Nanobody mutations against a death domain-containing protein

The target is a death domain-containing protein from Patellogastropoda.

Target sequence: MADQEDAPPPQKPKEVEVLSESSMTLLARFLGQENDIDIIMFAMLLNIPTAAIIRNIFDVNPNGFGQSSPSEKVSVSEKCVLMWKELTKEGKTRERIRELERALREMDKGDVADTVIERHQNKMELTPDVFAQ

Starting nanobody, numbered sequentially like the target: QVQLQESGGGLVQPGGSLTLSCAASGYTSGSGIMGWFRQAPGKENEGVAAIDISLGDTTYADSVKGRFTISRDNAKDTVYLRMNSLKPEDTAIYYCASLQLVRGRRSLEYYWGQGTQVTVSS

Predicted complex (target, then binder):
């Protein structure tokens, strides 16, 4: 392996580790699997426009509001969290993390919020082990 | 407790128009979502249109976009679904639904009306 100086430099700003697509996907899947979490409420706490939340529900399960198989709930969670990531991508990192932390604490997931803050302070992505119970 | 009452259903010819209304009564918050769902014979329930009560943002199912319009009258706590260019495929029971934010509970309450029949037939 001798080719390292010919690689073009990154052209975009680096993504914040806990806000990476892989981190946000893991978080979204965890939240979608939790029986005590209303994903619509979480998405509203993240300030996603309500019409967009409903569009994500329509796209996953045309049967409507609030009912769903566990896999449909996970799919809606993924769409909403990744949408939030995109909607806030031009925002300041501190504000994005604070918004996520606040939403998690309001959903009584303060332990998850603490994990996100710790990983952010250590410049680490979320990994599957942080959600293992 | 929120109660929803739909009205305006009926029999109409293809290409015709109907306007459904959904009046909300009881305790209602100033925020939340109201919308319309429908269930055709032998089919799954599907979302038709929804509106954010405070912001007025709307969304529509692809099958009705351009033909149906959801709107609200906040003075009367009423939501309307204006349906134009109706097709036999629009035949269904139409249900009004509401999602109300429950303060301090970190949850939404879901309310459904009783449904109103829309039949599009020659």
């Amino acid at each position: 392996m001798a080719d390292q100086e010919d690689a073009p430099p990154p052209q975009k700003p680096k993504e914040v580790e806990v806000l990476s697509e892989s981190s946000m996907t893991l978080l979204a899947r965890f939240l979608g699997q939790e029986n005590d979490i209303d994903i619509i409420m979480f998405a509203m706490l993240l300030n996603i426009p309500t019409a967009a939340i409903i569009r994500n529900i329509f796209d996953v399960n045309p049967n409507g509001f609030g009912q769903s198989s566990p896999s449909e709930k996970v799919s809606v969670s993924e769409k909403c969290v990744l949408m939030w990531k995109e909607l806030t991508k031009e925002g300041k990192t501190r504000e994005r993390i604070r918004e996520l932390e606040r939403a998690l604490r309001e959903m009584d997931k303060g332990d998850v919020a603490d994990t996100v803050i710790e990983r952010h302070q250590n410049k680490m992505e979320l990994t599957p082990d942080v959600f293992a119970q | 407790q929120v109660q929803l009452q739909e009205s305006g259903g009926g029999l109409v010819q293809p290409g015709g128009s109907l306007t459904l209304s959904c009046a909300a009564s009881g305790y209602t918050s100033g925020s939340g979502i109201m919308g319309w769902f429908r269930q055709a014979p032998g089919k799954e329930n599907e979302g038709v249109a929804a509106i954010d009560i405070s912001l007025g943002d709307t969304t529509y199912a692809d099958s009705v976009k351009g033909r149906f319009t959801i709107s609200r009258d906040n003075a009367k706590d009423t939501v309307y679904l204006r349906m134009n260019s109706l097709k036999p495929e629009d035949t269904a029971i139409y249900y009004c639904a509401s999602l109300q934010l429950v303060r301090g509970r970190r949850s939404l309450e879901y309310y459904w009306g009783q449904g109103t029949q829309v039949t599009v037939s020659s």

All structures and binding effects here are computed, and would need checking by experiment.

1. Problem: What happens with the binder mutations Ala50 to Arg, Asp57 to Ile, Thr59 to Val and Tyr110 to Phe? Solution: The mutant underperforms in silico. It cannot be placed reliably on the target. Phe lacks the hydroxyl that lets Tyr110 hydrogen-bond to target Asp38, and Arg adds bulk near target Ile54, but no single mutation can be blamed.

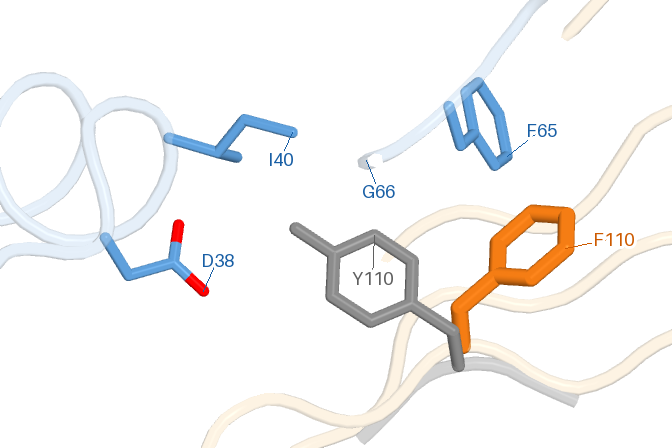
Tyr110 to Phe is overlaid on the earlier pose near target Asp38 and Phe65, with the old side chain gray, the new orange and target residues blue. Each close-up shows one of several predicted models, with close polar atoms joined by dashes; some don't hold up in repeat predictions, and the text doesn't count them.

2. Problem: How does Leu108 to Phe, in the binder's CDR3, fare? Solution: It is predicted to boost binding greatly and becomes the best design so far. Like Leu, Phe rests against target Ile40, Met41 and Met44, and its backbone now hydrogen-bonds to target Asp38. The larger side chain probably covers this hydrophobic patch more fully.

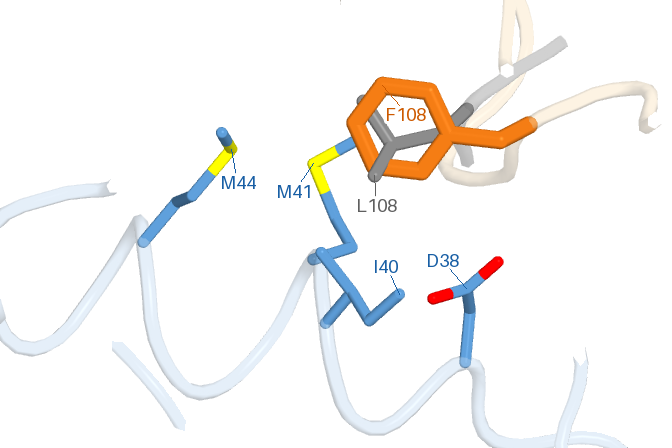
Leu108 to Phe is shown with target Asp38, Ile40, Met41 and Met44.

3. Problem: What follows from Arg106 to Phe in CDR3? Solution: This is predicted to be severely damaging. Arg hydrogen-bonds to the backbone of target Glu106 and lies against that residue and Met107, whereas Phe makes no lasting contact. This acidic part of the target seems to suit a long, positively charged donor.

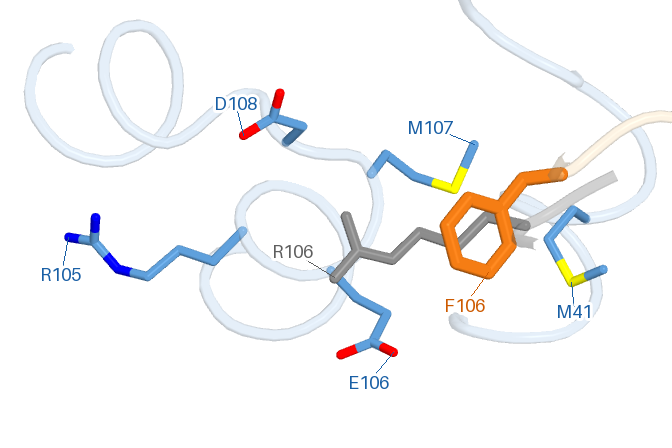
Arg106 to Phe is shown with target Glu106, Met107 and Asp108.

4. Problem: What does Ile33 to Thr do in CDR1? Solution: Predicted binding diminishes sharply. Ile nestles against target Thr50, Ile54 and Phe65, while the mutant has no dependable pose. Thr is also branched but smaller and more polar, so it probably fills this largely nonpolar site poorly.

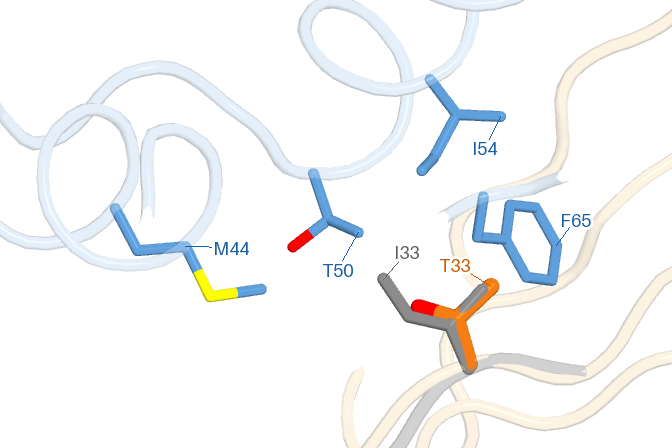
Ile33 to Thr is overlaid on the earlier pose beside target Thr50, Ile54 and Phe65.

5. Problem: What is the effect of Ala50 to Leu in CDR2? Solution: The mutant underperforms badly in silico. Its placement is uncertain. Ala already touches target Phe65, so Leu may simply be too large, as Arg may have been in mutant 1.

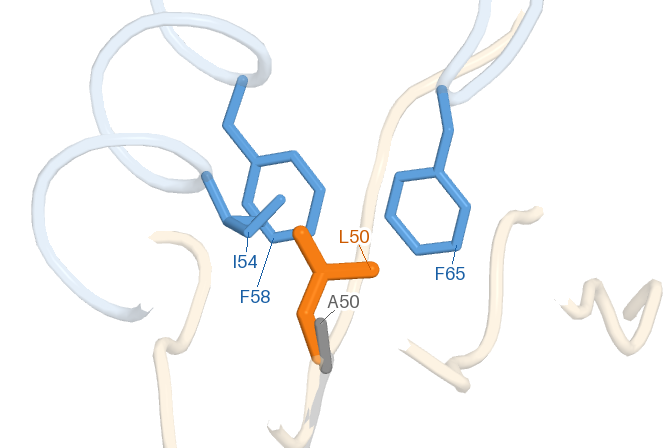
Ala50 to Leu is overlaid on the earlier pose beside target Ile54, Phe58 and Phe65.

6. Problem: How do the binder mutations Gly35 to Phe, Asp52 to Leu, Thr58 to Ser and Leu101 to Tyr act together? Solution: They are predicted to be highly damaging. No reliable complex emerges. Leu cannot make Asp52's hydrogen bond to target Thr50, and a ring replacing Gly35 could crowd target Phe65, though the effects cannot be separated.

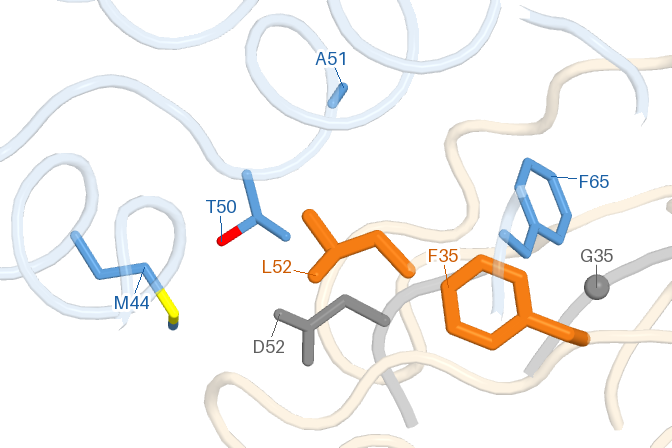
Asp52 to Leu and Gly35 to Phe are shown with target Thr50, Ala51 and Phe65.

7. Problem: What comes of Leu99 to Met in CDR3? Solution: It is predicted to be advantageous, giving a new best design so far. Leu touches target Phe65, while Met reaches Ile40 as well, presumably because its flexible chain can lie between them. Binder Asn45 also shifts its hydrogen bond from the backbone of target Asn63 to the side chain.

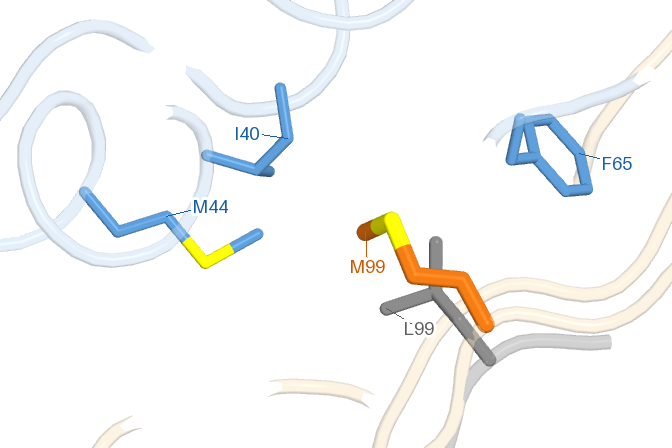
Leu99 to Met is shown with target Ile40, Met44 and Phe65.

8. Problem: How does Asp52 to Thr in CDR2 compare? Solution: It is predicted to be tolerated, with about the same result, and is not carried forward. In the best design so far, Asp only grazes target Thr50. Thr sits closer, and binder Ala50 gains contact with target Ile54, but neither brings a clear benefit. The negative charge appears dispensable.

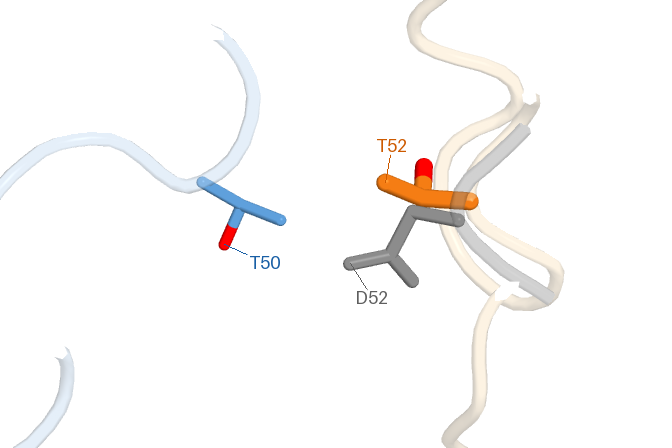
Asp52 to Thr is shown with target Thr50.

9. Problem: What results from Phe108 to Tyr in the binder? Solution: This is predicted to diminish binding greatly. Tyr keeps the backbone hydrogen bond to target Asp38 and the contacts with Ile40, Met41 and Met44, although binder Arg106 loses a salt bridge to target Glu106. The contacts explain little here; burying a hydroxyl against the hydrophobic patch may be costly.

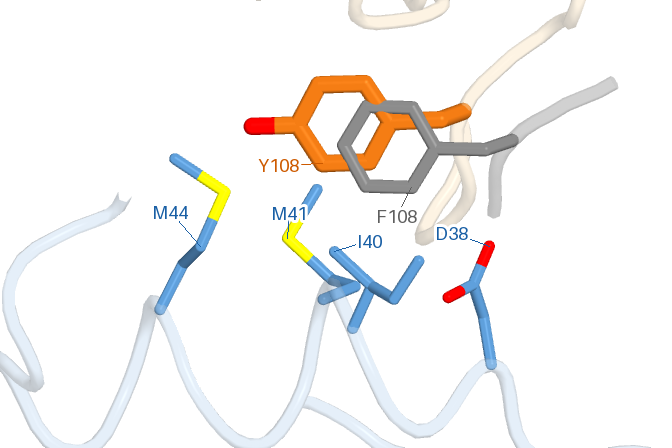
Phe108 to Tyr is shown with target Asp38, Ile40, Met41 and Met44.

10. Problem: How does Tyr110 to Lys in CDR3 perform? Solution: It falls far short in silico. Tyr hydrogen-bonds to target Asp38 and lies against Phe65 and Gly66. Lys retains only Phe65 and, despite its charge, forms no salt bridge with Asp38. Binder Phe37 and Asn45 also lose contacts with the target loop around Pro62, suggesting that the ring helps seat this region.

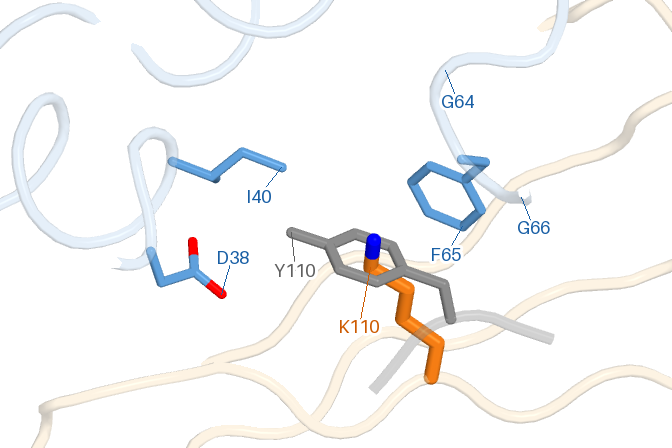
Tyr110 to Lys is shown with target Asp38, Phe65 and Gly66.

11. Problem: What do the binder mutations Ile53 to Leu, Ser54 to Phe, Leu101 to Ser and Phe108 to Met produce? Solution: The mutant outperforms the best design so far in silico and replaces it. Met108 keeps Phe's contacts and also rests against target Asp38, as binder Tyr110 now does. Positions 53 and 54 stay clear of the target, and Ser101 gives up a faint contact with target Met41. Binder Arg106 gains contact with target Asp108 but loses its salt bridge to Glu106, so that bridge seems inessential. Met108 is a plausible contributor, but its effect is not isolated.

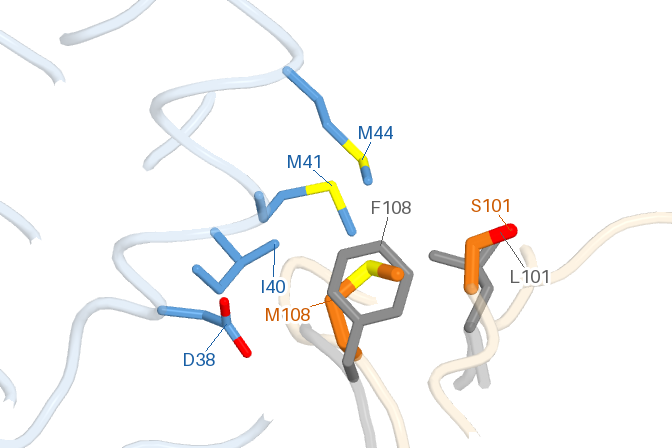
Phe108 to Met and Leu101 to Ser are shown with target Asp38, Ile40, Met41 and Met44.

12. Problem: What happens with Tyr110 to Ile in the binder? Solution: A large loss of binding is predicted. Like Lys, Ile touches target Phe65 but loses Asp38 and Gly66, and binder Met108 slips away from target Ile40. Hydrophobicity alone seems unable to replace a ring bearing a hydroxyl.

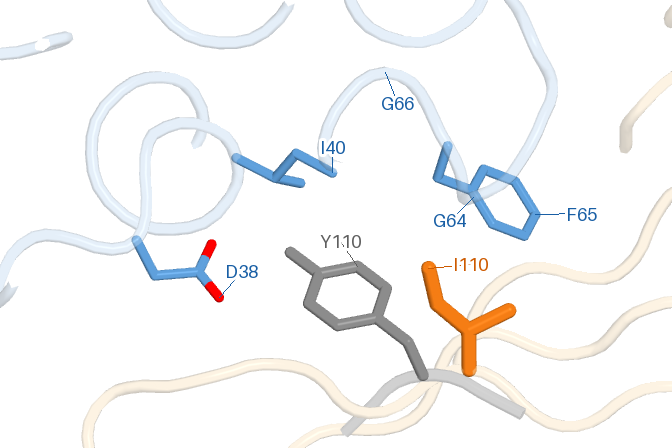
Tyr110 to Ile is shown with target Asp38, Ile40, Phe65 and Gly66.

13. Problem: What is the combined effect of Ile33 to Leu, Asp52 to Asn, Met99 to Phe and Met108 to Phe in the binder? Solution: It is predicted to be very damaging. The nanobody adopts a different pose, with Phe99 moving to target Ile57 and Phe58, and Phe108 leaving target Met41 and Met44 for Lys73 and Val76. Since Phe108 served well earlier, the other mutations or their combination are likelier causes.

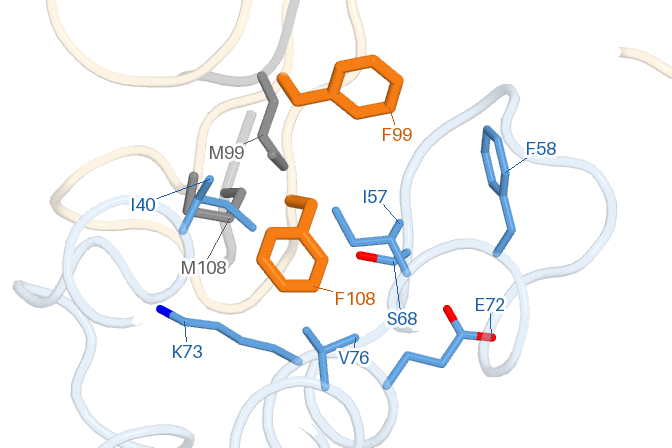
Met108 to Phe and Met99 to Phe are shown with target Ile40, Ile57, Phe58, Lys73 and Val76, the old binder overlaid on the new pose.

14. Problem: What does Ala97 to Gly do at the base of CDR3? Solution: It is predicted to diminish binding. Ala's methyl group presses against target Phe65, which Gly hardly reaches, and binder Tyr110 loses some contact with target Asp38. Gly probably leaves a small gap and may loosen the backbone.

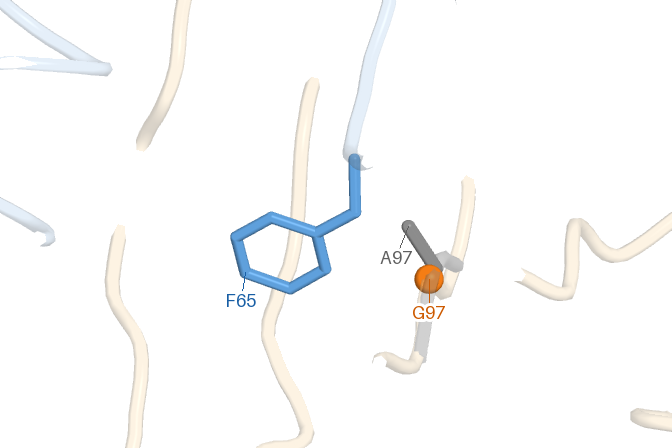
Ala97 to Gly is shown with target Phe65.

15. Problem: How does the binder fare with Ile33 to Met, Thr59 to Met, Ser98 to Leu and Met99 to Trp? Solution: It underperforms heavily in silico. No trustworthy pose is found. Thr59 had fitted against target Ile54, Arg55 and Phe58, and the other positions all border target Phe65. Longer or bulkier side chains may overcrowd these sites, though individual effects are unknown.

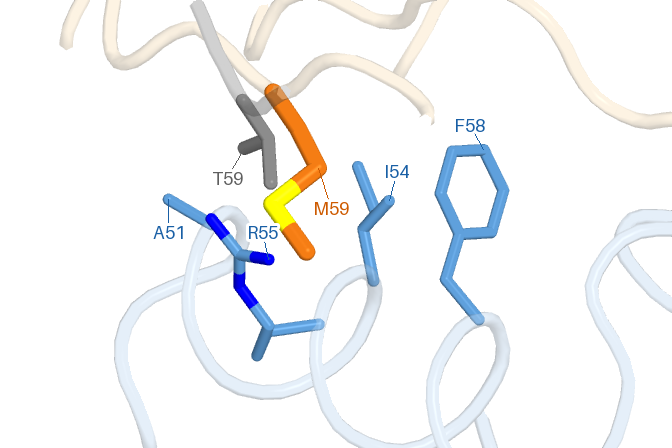
Thr59 to Met is shown with target Ala51, Ile54, Arg55 and Phe58.

The best design overall is mutant 11, which has a confidently modelled interface and far outperforms the starting nanobody in silico. It carries Ile53 to Leu, Ser54 to Phe, Leu99 to Met, Leu101 to Ser and Leu108 to Met.

Final sequence: QVQLQESGGGLVQPGGSLTLSCAASGYTSGSGIMGWFRQAPGKENEGVAAIDLFLGDTTYADSVKGRFTISRDNAKDTVYLRMNSLKPEDTAIYYCASMQSVRGRRSMEYYWGQGTQVTVSS

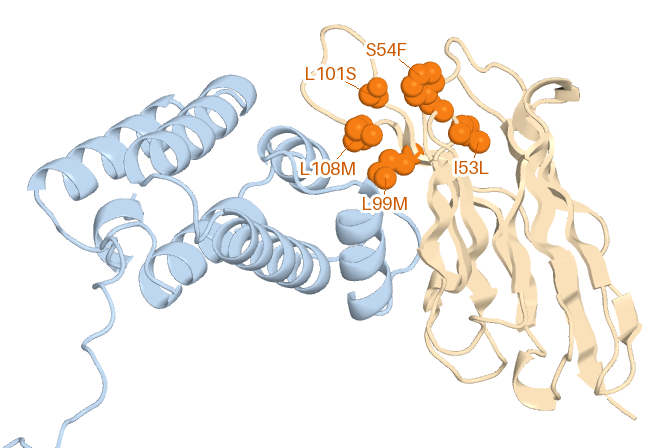
The final complex is shown with the target pale blue, the binder pale orange and side chains that differ from the start as orange spheres.

The predictions favor a close hydrophobic fit around target Phe65, with Ile at binder position 33, Ala at 50 and 97, and Met at 99, alongside framework Phe37. The target's Ile40, Met41 and Met44 patch suits Met or Phe at binder position 108. For polar contacts, they favor binder Tyr110 at target Asp38 and binder Arg106 at the backbone of target Glu106. Binder Thr59, Tyr60 and Asp62 also meet target Arg55, and binder Asn45 meets target Asn63, though none is tested alone. Binder position 52 accepts Asp or Thr. In the binder, the predictions argue against enlarging Ala50, shrinking Ile33 or Ala97, putting Tyr at 108 or Phe at 106, and replacing Tyr110.